# Redesigning a minibinder against an FBP domain-containing protein

The target was an FBP domain-containing protein from Alphaproteobacteria.

Target sequence (possibly a single domain): MDALCPAEIRAAFPRHERRRVVLPIEPRWAQLDFLGWIHRSGHLGFVVCRTDNGPTGLVLERHVARAPGQRRLMCDICCTLHAQGGVATFTRWNRTQMRARSHMLCADLRCSLYVRELIKTDCIQMAETITRGEKIARLNDNMRRFLGTMTFADGEPKK

Starting binder sequence: GRARIYDLVYRLIMRLPPEQRNDVIDEILADLLDADDPTFDRAVRAAIRRLRRRFAGDPEGLRLIRELEREAAERRREVRAARAAQ

Every structure and binding outcome described here was predicted by computer, and none was measured.

## 1. M14Y and L33S

The first step combined M14Y and L33S, and the modelled interaction became far weaker. In the starting binder, M14 on helix 1 lay against target C79, and L33 on helix 2 against target R72 and M126. The variant could not be placed confidently on the target. Tyrosine is bulkier and stiffer than methionine, while serine gives up leucine's nonpolar surface, so either mutation could have been responsible.

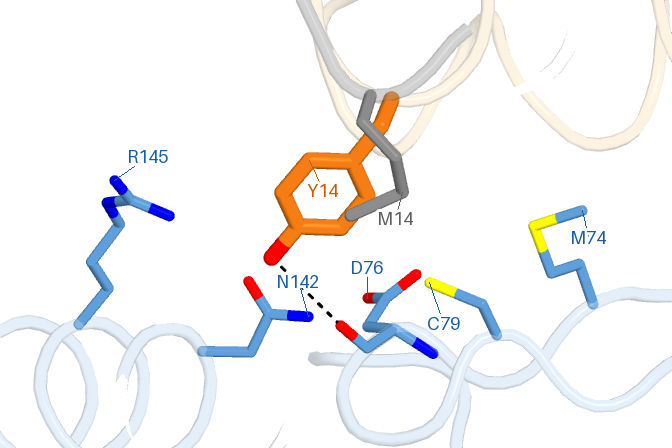
Binder M14Y near target M74, D76 and C79, with the old side chain in gray, the new one in orange and target residues in blue. Only one of the repeated predictions is pictured each time, with dashes for its possible hydrogen bonds; the text follows the consensus of the predictions, so the two can differ.

## 2. M14A

M14A alone also weakened the modelled interaction greatly, leaving the starting design as the current lead. No reliable binding geometry emerged. Alanine's methyl group probably could not fill the space that methionine had occupied beside target C79.

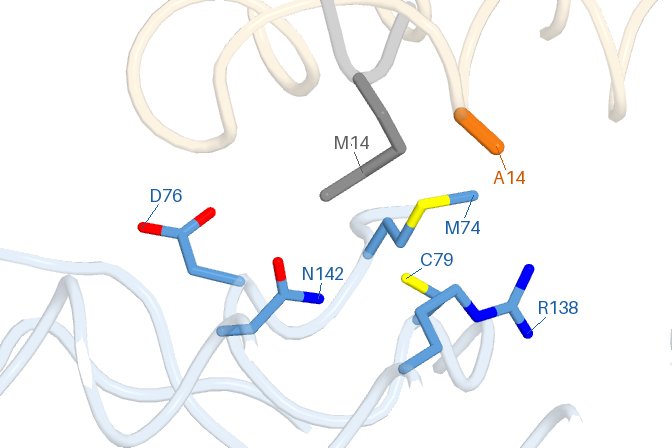
Binder M14A with target M74, D76, C79, R138 and N142.

## 3. Y6W

With Y6W, the modelled interaction grew much stronger, and this variant became the current lead. Tryptophan on helix 1 met the same target residues as tyrosine, M126 and A127, but its larger ring system may have covered that loop better.

Elsewhere, binder D7 gained packing and a hydrogen bond with target T129, and binder I13 reached target M74. Binder L29 drew away from target L81 and M126.

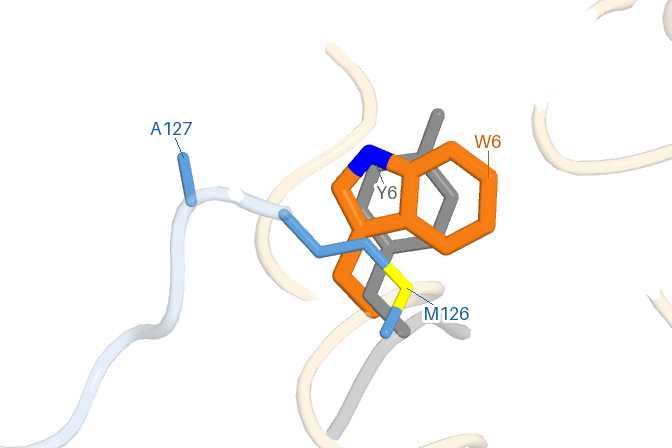
Binder Y6W beside target M126 and A127.

## 4. A3R

A3R made the modelled interaction weaker and was dropped. Alanine, near the start of helix 1, had only grazed target A127, E128 and T129. Arginine brushed the first two and formed no salt bridge. Binder D7 no longer sat near the like charge of target E128, which should have helped, so the contacts did not explain the result.

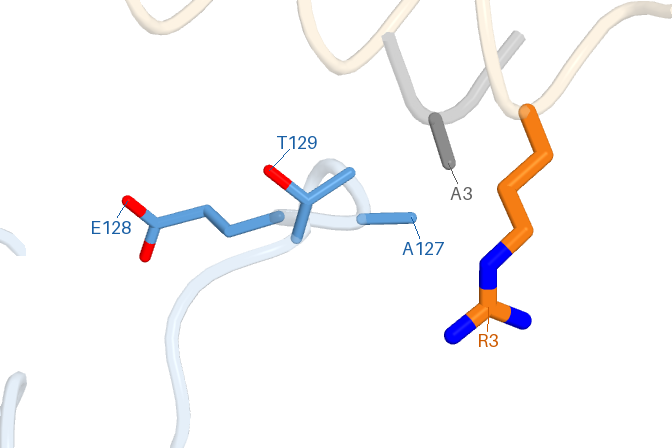
Binder A3R alongside target A127, E128 and T129.

## 5. A3I and R21E

Pairing A3I with R21E left the modelled interaction far weaker. The binder had no dependable placement. Isoleucine added branched bulk where alanine had skimmed target A127 to T129. On helix 2, binder R21 had lightly touched target D76, so glutamate may have introduced repulsion. The two effects could not be separated.

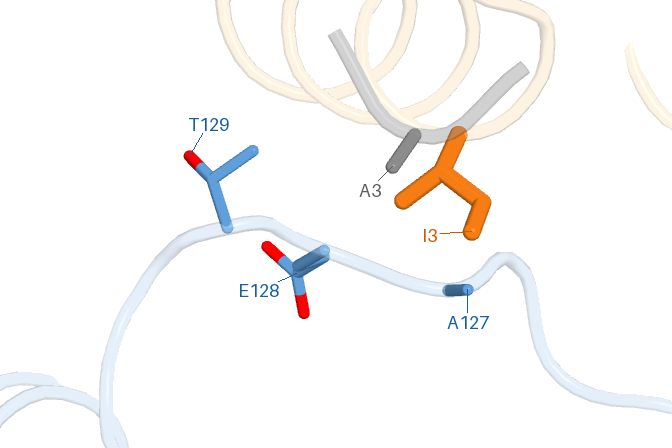
Binder A3I near target A127, E128 and T129, with the variant superimposed on the earlier design's pose.

## 6. D23E

The modelled interaction strengthened with D23E, which joined Y6W in the current lead. This helix 2 mutation kept the negative charge and lengthened the side chain by one carbon. Both residues made only glancing contact with target Q70, but binder R21 gained a salt bridge to target D76, suggesting an indirect benefit. Glutamate also generally suits helices better than aspartate does.

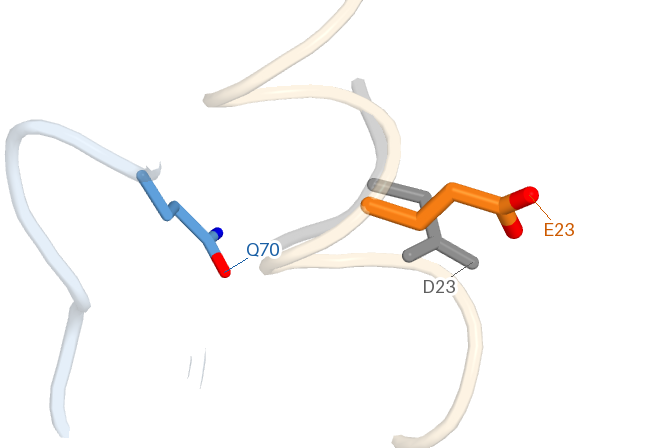
Binder D23E next to target Q70.

## 7. Y10F

Y10F produced a much weaker modelled interaction and was set aside. On helix 1, tyrosine had rested against target M74, C79, M126 and E128. Phenylalanine, lacking only the hydroxyl, kept all but C79.

Binder I13 also lost target M74, binder P18 lost target H103, and binder D34 lost its salt bridge to target R71, although binder D26 and L29 gained contacts. In this background, the cost may have come from that wider rearrangement.

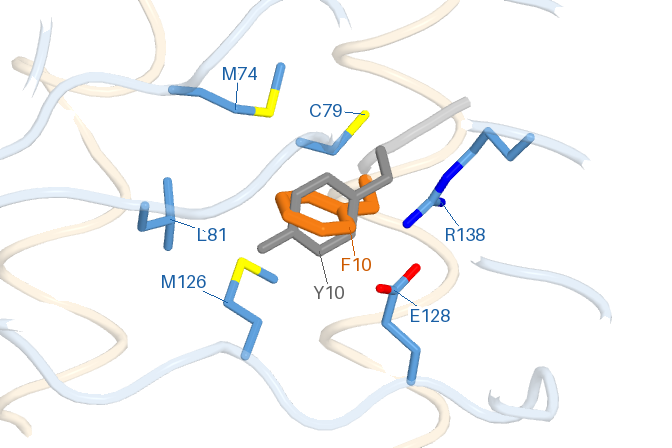
Binder Y10F among target M74, C79, L81, M126, E128 and R138.

## 8. Y10L and I13T

Together, Y10L and I13T left the modelled interaction about as strong as before, and the current lead stayed. Leucine retained target M74 and C79 but gave up M126 and E128, while threonine, one helical turn along, scarcely reached target M74.

Salt bridges from binder D31 and D34 to target R71 also disappeared. New packing, including binder A3 against target A127 and binder L29 against target L81, may have compensated. An aromatic ring at binder position 10 appeared dispensable in this combination.

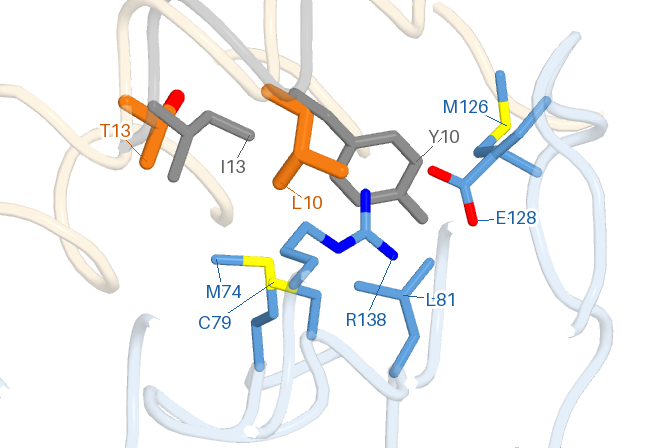
Binder Y10L and I13T with target residues including M74, C79, M126 and E128.

## 9. D7N and D34N

A large drop in the strength of the modelled interaction followed D7N and D34N. Each replaced an acid with a neutral amide of similar size. Binder N7 still hydrogen-bonded to target T129 and avoided the like-charge pairing with target E128, but lost the bond to the T129 backbone.

On helix 2, binder D34 had formed salt bridges with target R71 and R72, whereas N34 held no lasting contact. That lost attraction was a plausible cause, though this step did not isolate it.

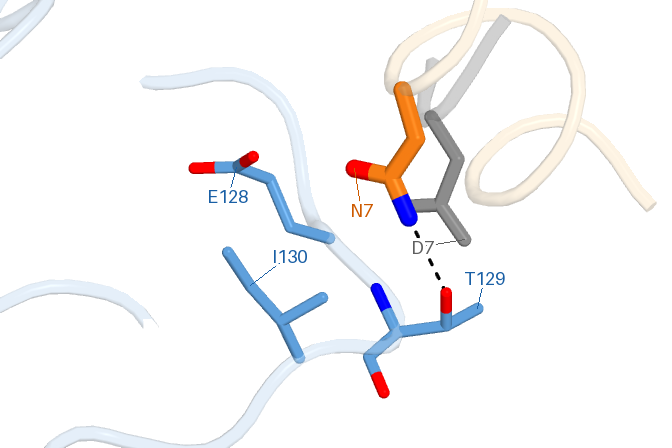
Binder D7N beside target E128, T129 and I130.

## 10. A3R and Y10F

Combining A3R with Y10F made the modelled interaction stronger, and both entered the current lead. The binder shifted on the target. Where alanine had hardly touched the loop, binder R3 hydrogen-bonded to the backbone of target Q125. Binder F10 again met target M74, M126 and E128 without C79.

Binder D7 traded its backbone partner from target T129 to A127 and moved clear of target E128's charge. Binder R11 settled against target T129, while binder W6 lost target A127.

Each mutation had been unfavorable alone, although A3R was tested before D23E was present. Their joint benefit probably depended on the shifted pose, a reminder that the effects of mutations need not add up.

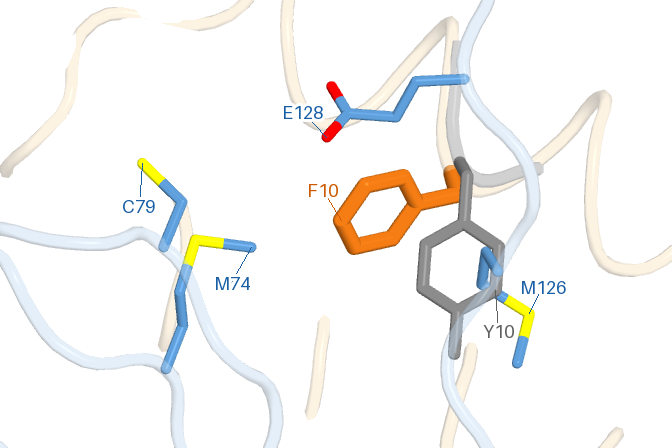
Binder Y10F with target M74, C79, M126 and E128, with the old binder superimposed on the new pose.

## 11. L29F

After L29F, the modelled interaction was far weaker. Leucine on helix 2 had only brushed target L81, while phenylalanine pressed against target R72, L81 and M126. However, the pose moved, and binder R3 and D7 lost their hydrogen bonds to the backbone of target Q125 and A127. The larger ring seemed to gain local packing at the expense of helix 1.

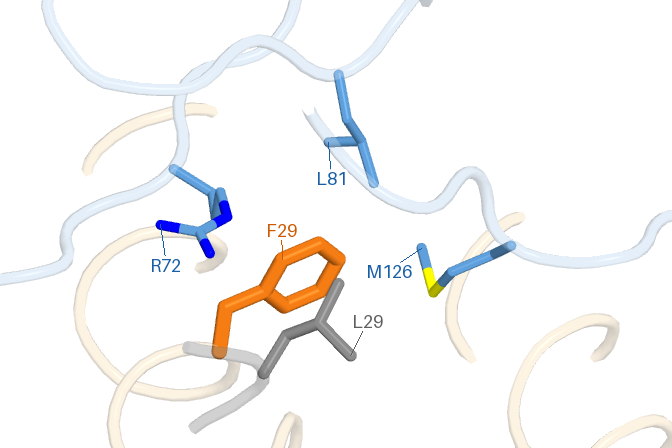
Binder L29F amid target R72, L81 and M126.

## 12. D34N

On its own, D34N sharply weakened the modelled interaction. Salt bridges to target R71 and R72 gave way to a hydrogen bond with target Q70. The pose shifted, and binder R3 and D7 lost their bonds to the target backbone. A new salt bridge from binder D26 to target R71 did not make up the difference. Together with step 9, this suggested that negative charge at binder position 34 mattered.

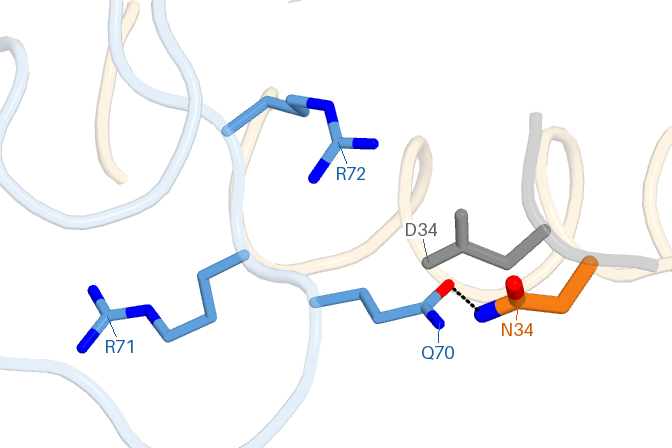
Binder D34N near target Q70, R71 and R72.

## 13. N22I

The modelled interaction became much weaker with N22I. Asparagine on helix 2 had nestled against target L73 and M74 and hydrogen-bonded to the M74 backbone. Isoleucine's side chain cannot make that bond, which may explain why no convincing pose was found. Even a hydrophobic stretch of target can present backbone groups that need a polar partner.

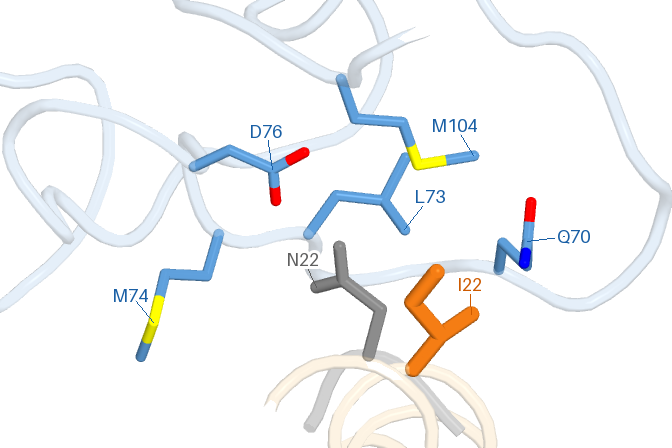
Binder N22I near target L73, M74, D76 and M104, with the variant overlaid on the earlier design's pose.

## 14. A30E and D31E

A30E and D31E together gave a weaker modelled interaction. On helix 2, alanine had touched target R71. Binder E30 kept that contact and added packing, a salt bridge and a backbone hydrogen bond with target R72.

Binder E31, however, lost the salt bridge that aspartate had made to target R71. Binder I25 also left target R72 and L81, and binder L33 left target M126. These losses may have outweighed the gains, but neither mutation could be singled out.

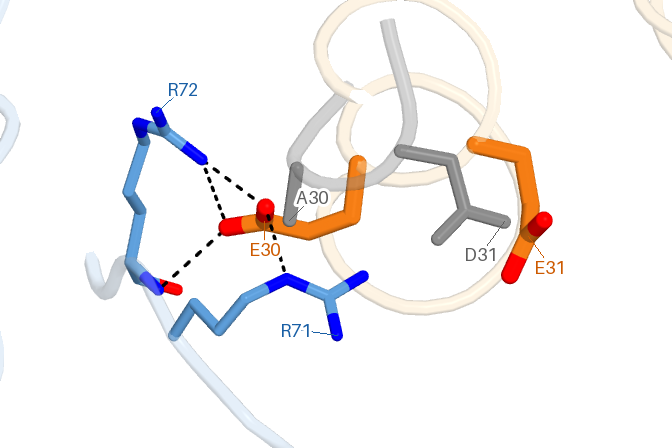
Binder A30E and D31E beside target R71 and R72.

## 15. D26N

D26N made little difference to the strength of the modelled interaction and was not carried forward. Aspartate on helix 2 had skimmed target G69, Q70 and R71. Asparagine lay against target Q70 and made backbone-mediated hydrogen bonds with target R71 and R72. Those bonds may simply have offset the loss of negative charge near the arginines.

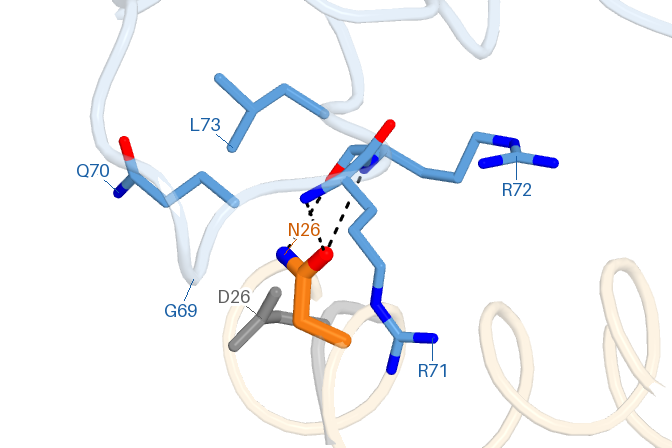
Binder D26N with target G69, Q70, R71, R72 and L73.

## 16. D7F

Introducing D7F weakened the modelled interaction. Phenylalanine spread over target A127, E128 and T129 but could not keep aspartate's hydrogen bond to the A127 backbone. Binder R3 also lost its bond to target Q125, and binder R11 left target T129. Added packing, here and elsewhere, apparently did not replace the polar contacts with this loop.

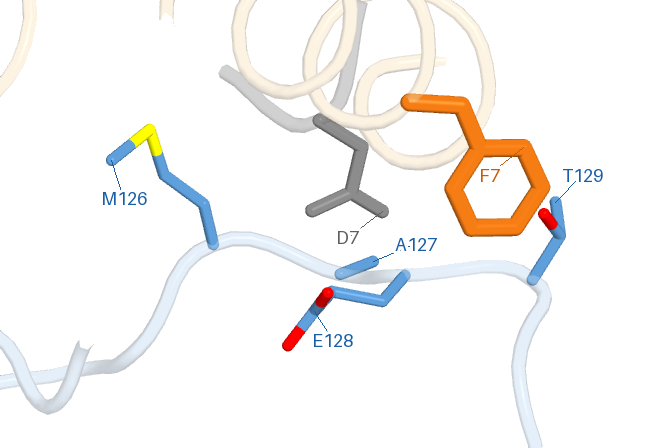
Binder D7F alongside target M126, A127, E128 and T129.

## 17. N22Y

N22Y resulted in a far weaker modelled interaction. As with isoleucine, the binder's placement became uncertain. Tyrosine can form hydrogen bonds, but its hydroxyl sits at the end of a large ring and probably could not meet the backbone of target M74 as the compact amide had.

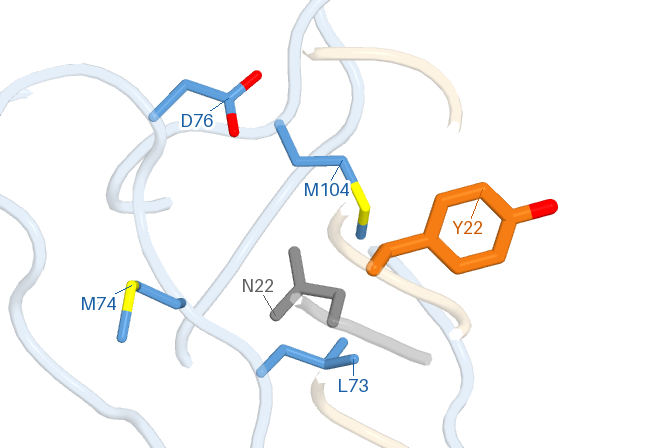
Binder N22Y among target L73, M74, D76 and M104.

## 18. M14A and A30F

With M14A and A30F, the modelled interaction weakened greatly. No trustworthy pose remained. Binder M14 had lain against target M74 and C79, and binder A30 against target R71. M14A alone had been very damaging in step 2 and may have been sufficient here, leaving the effect of A30F unknown.

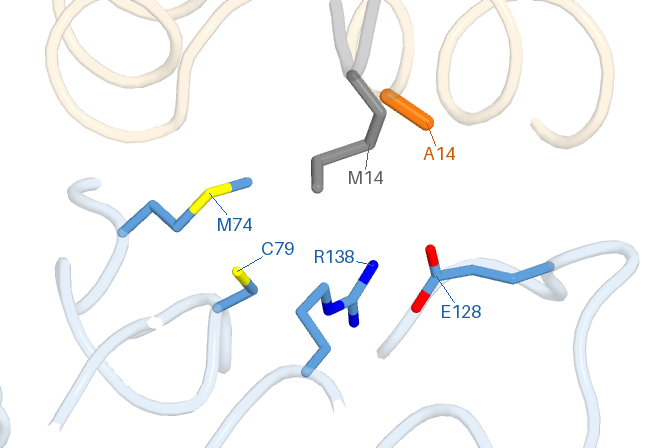
Binder M14A near target M74, C79, E128 and R138, with the variant placed on the earlier design's pose.

## The final design

The best design came from step 10 and carried A3R, Y6W, Y10F and D23E. Its modelled interaction was far stronger than that of the starting binder, and its interface was predicted with confidence.

Final binder sequence: GRRRIWDLVFRLIMRLPPEQRNEVIDEILADLLDADDPTFDRAVRAAIRRLRRRFAGDPEGLRLIRELEREAAERRREVRAARAAQ

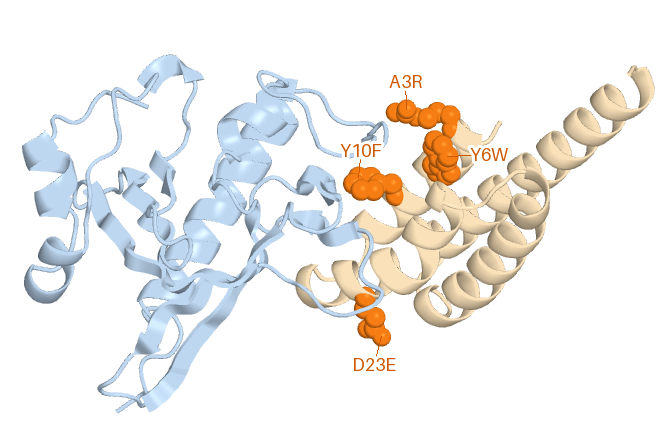
The whole final complex, with the target in pale blue, the binder in pale orange and side chains that differ from the start as orange spheres.

## What this target wants from a binder

On binder helix 1, the predictions favored substantial hydrophobic side chains: W6 against target M126, F10 against target M74 and M126, and M14 against target M74 and C79. They also favored polar partners for the nearby loop, with binder R3 and D7 bonding to the backbone of target Q125 and A127. R3 and F10 were favorable only as a pair.

On helix 2, they favored a compact amide, N22, for the backbone of target M74, and an acid, D34, for target R71 and R72, with binder D31 also pairing with R71. Binder I25 and L33 supplied nonpolar packing, though neither was tested alone, and E23 seemed to help indirectly.

The predictions argued against shrinking binder M14, replacing N22 with a hydrophobic or bulky residue, neutralizing D34, or placing phenylalanine at position 7 or 29. Extra contacts tended not to strengthen the modelled interaction when the established backbone hydrogen bonds or salt bridges were lost in exchange.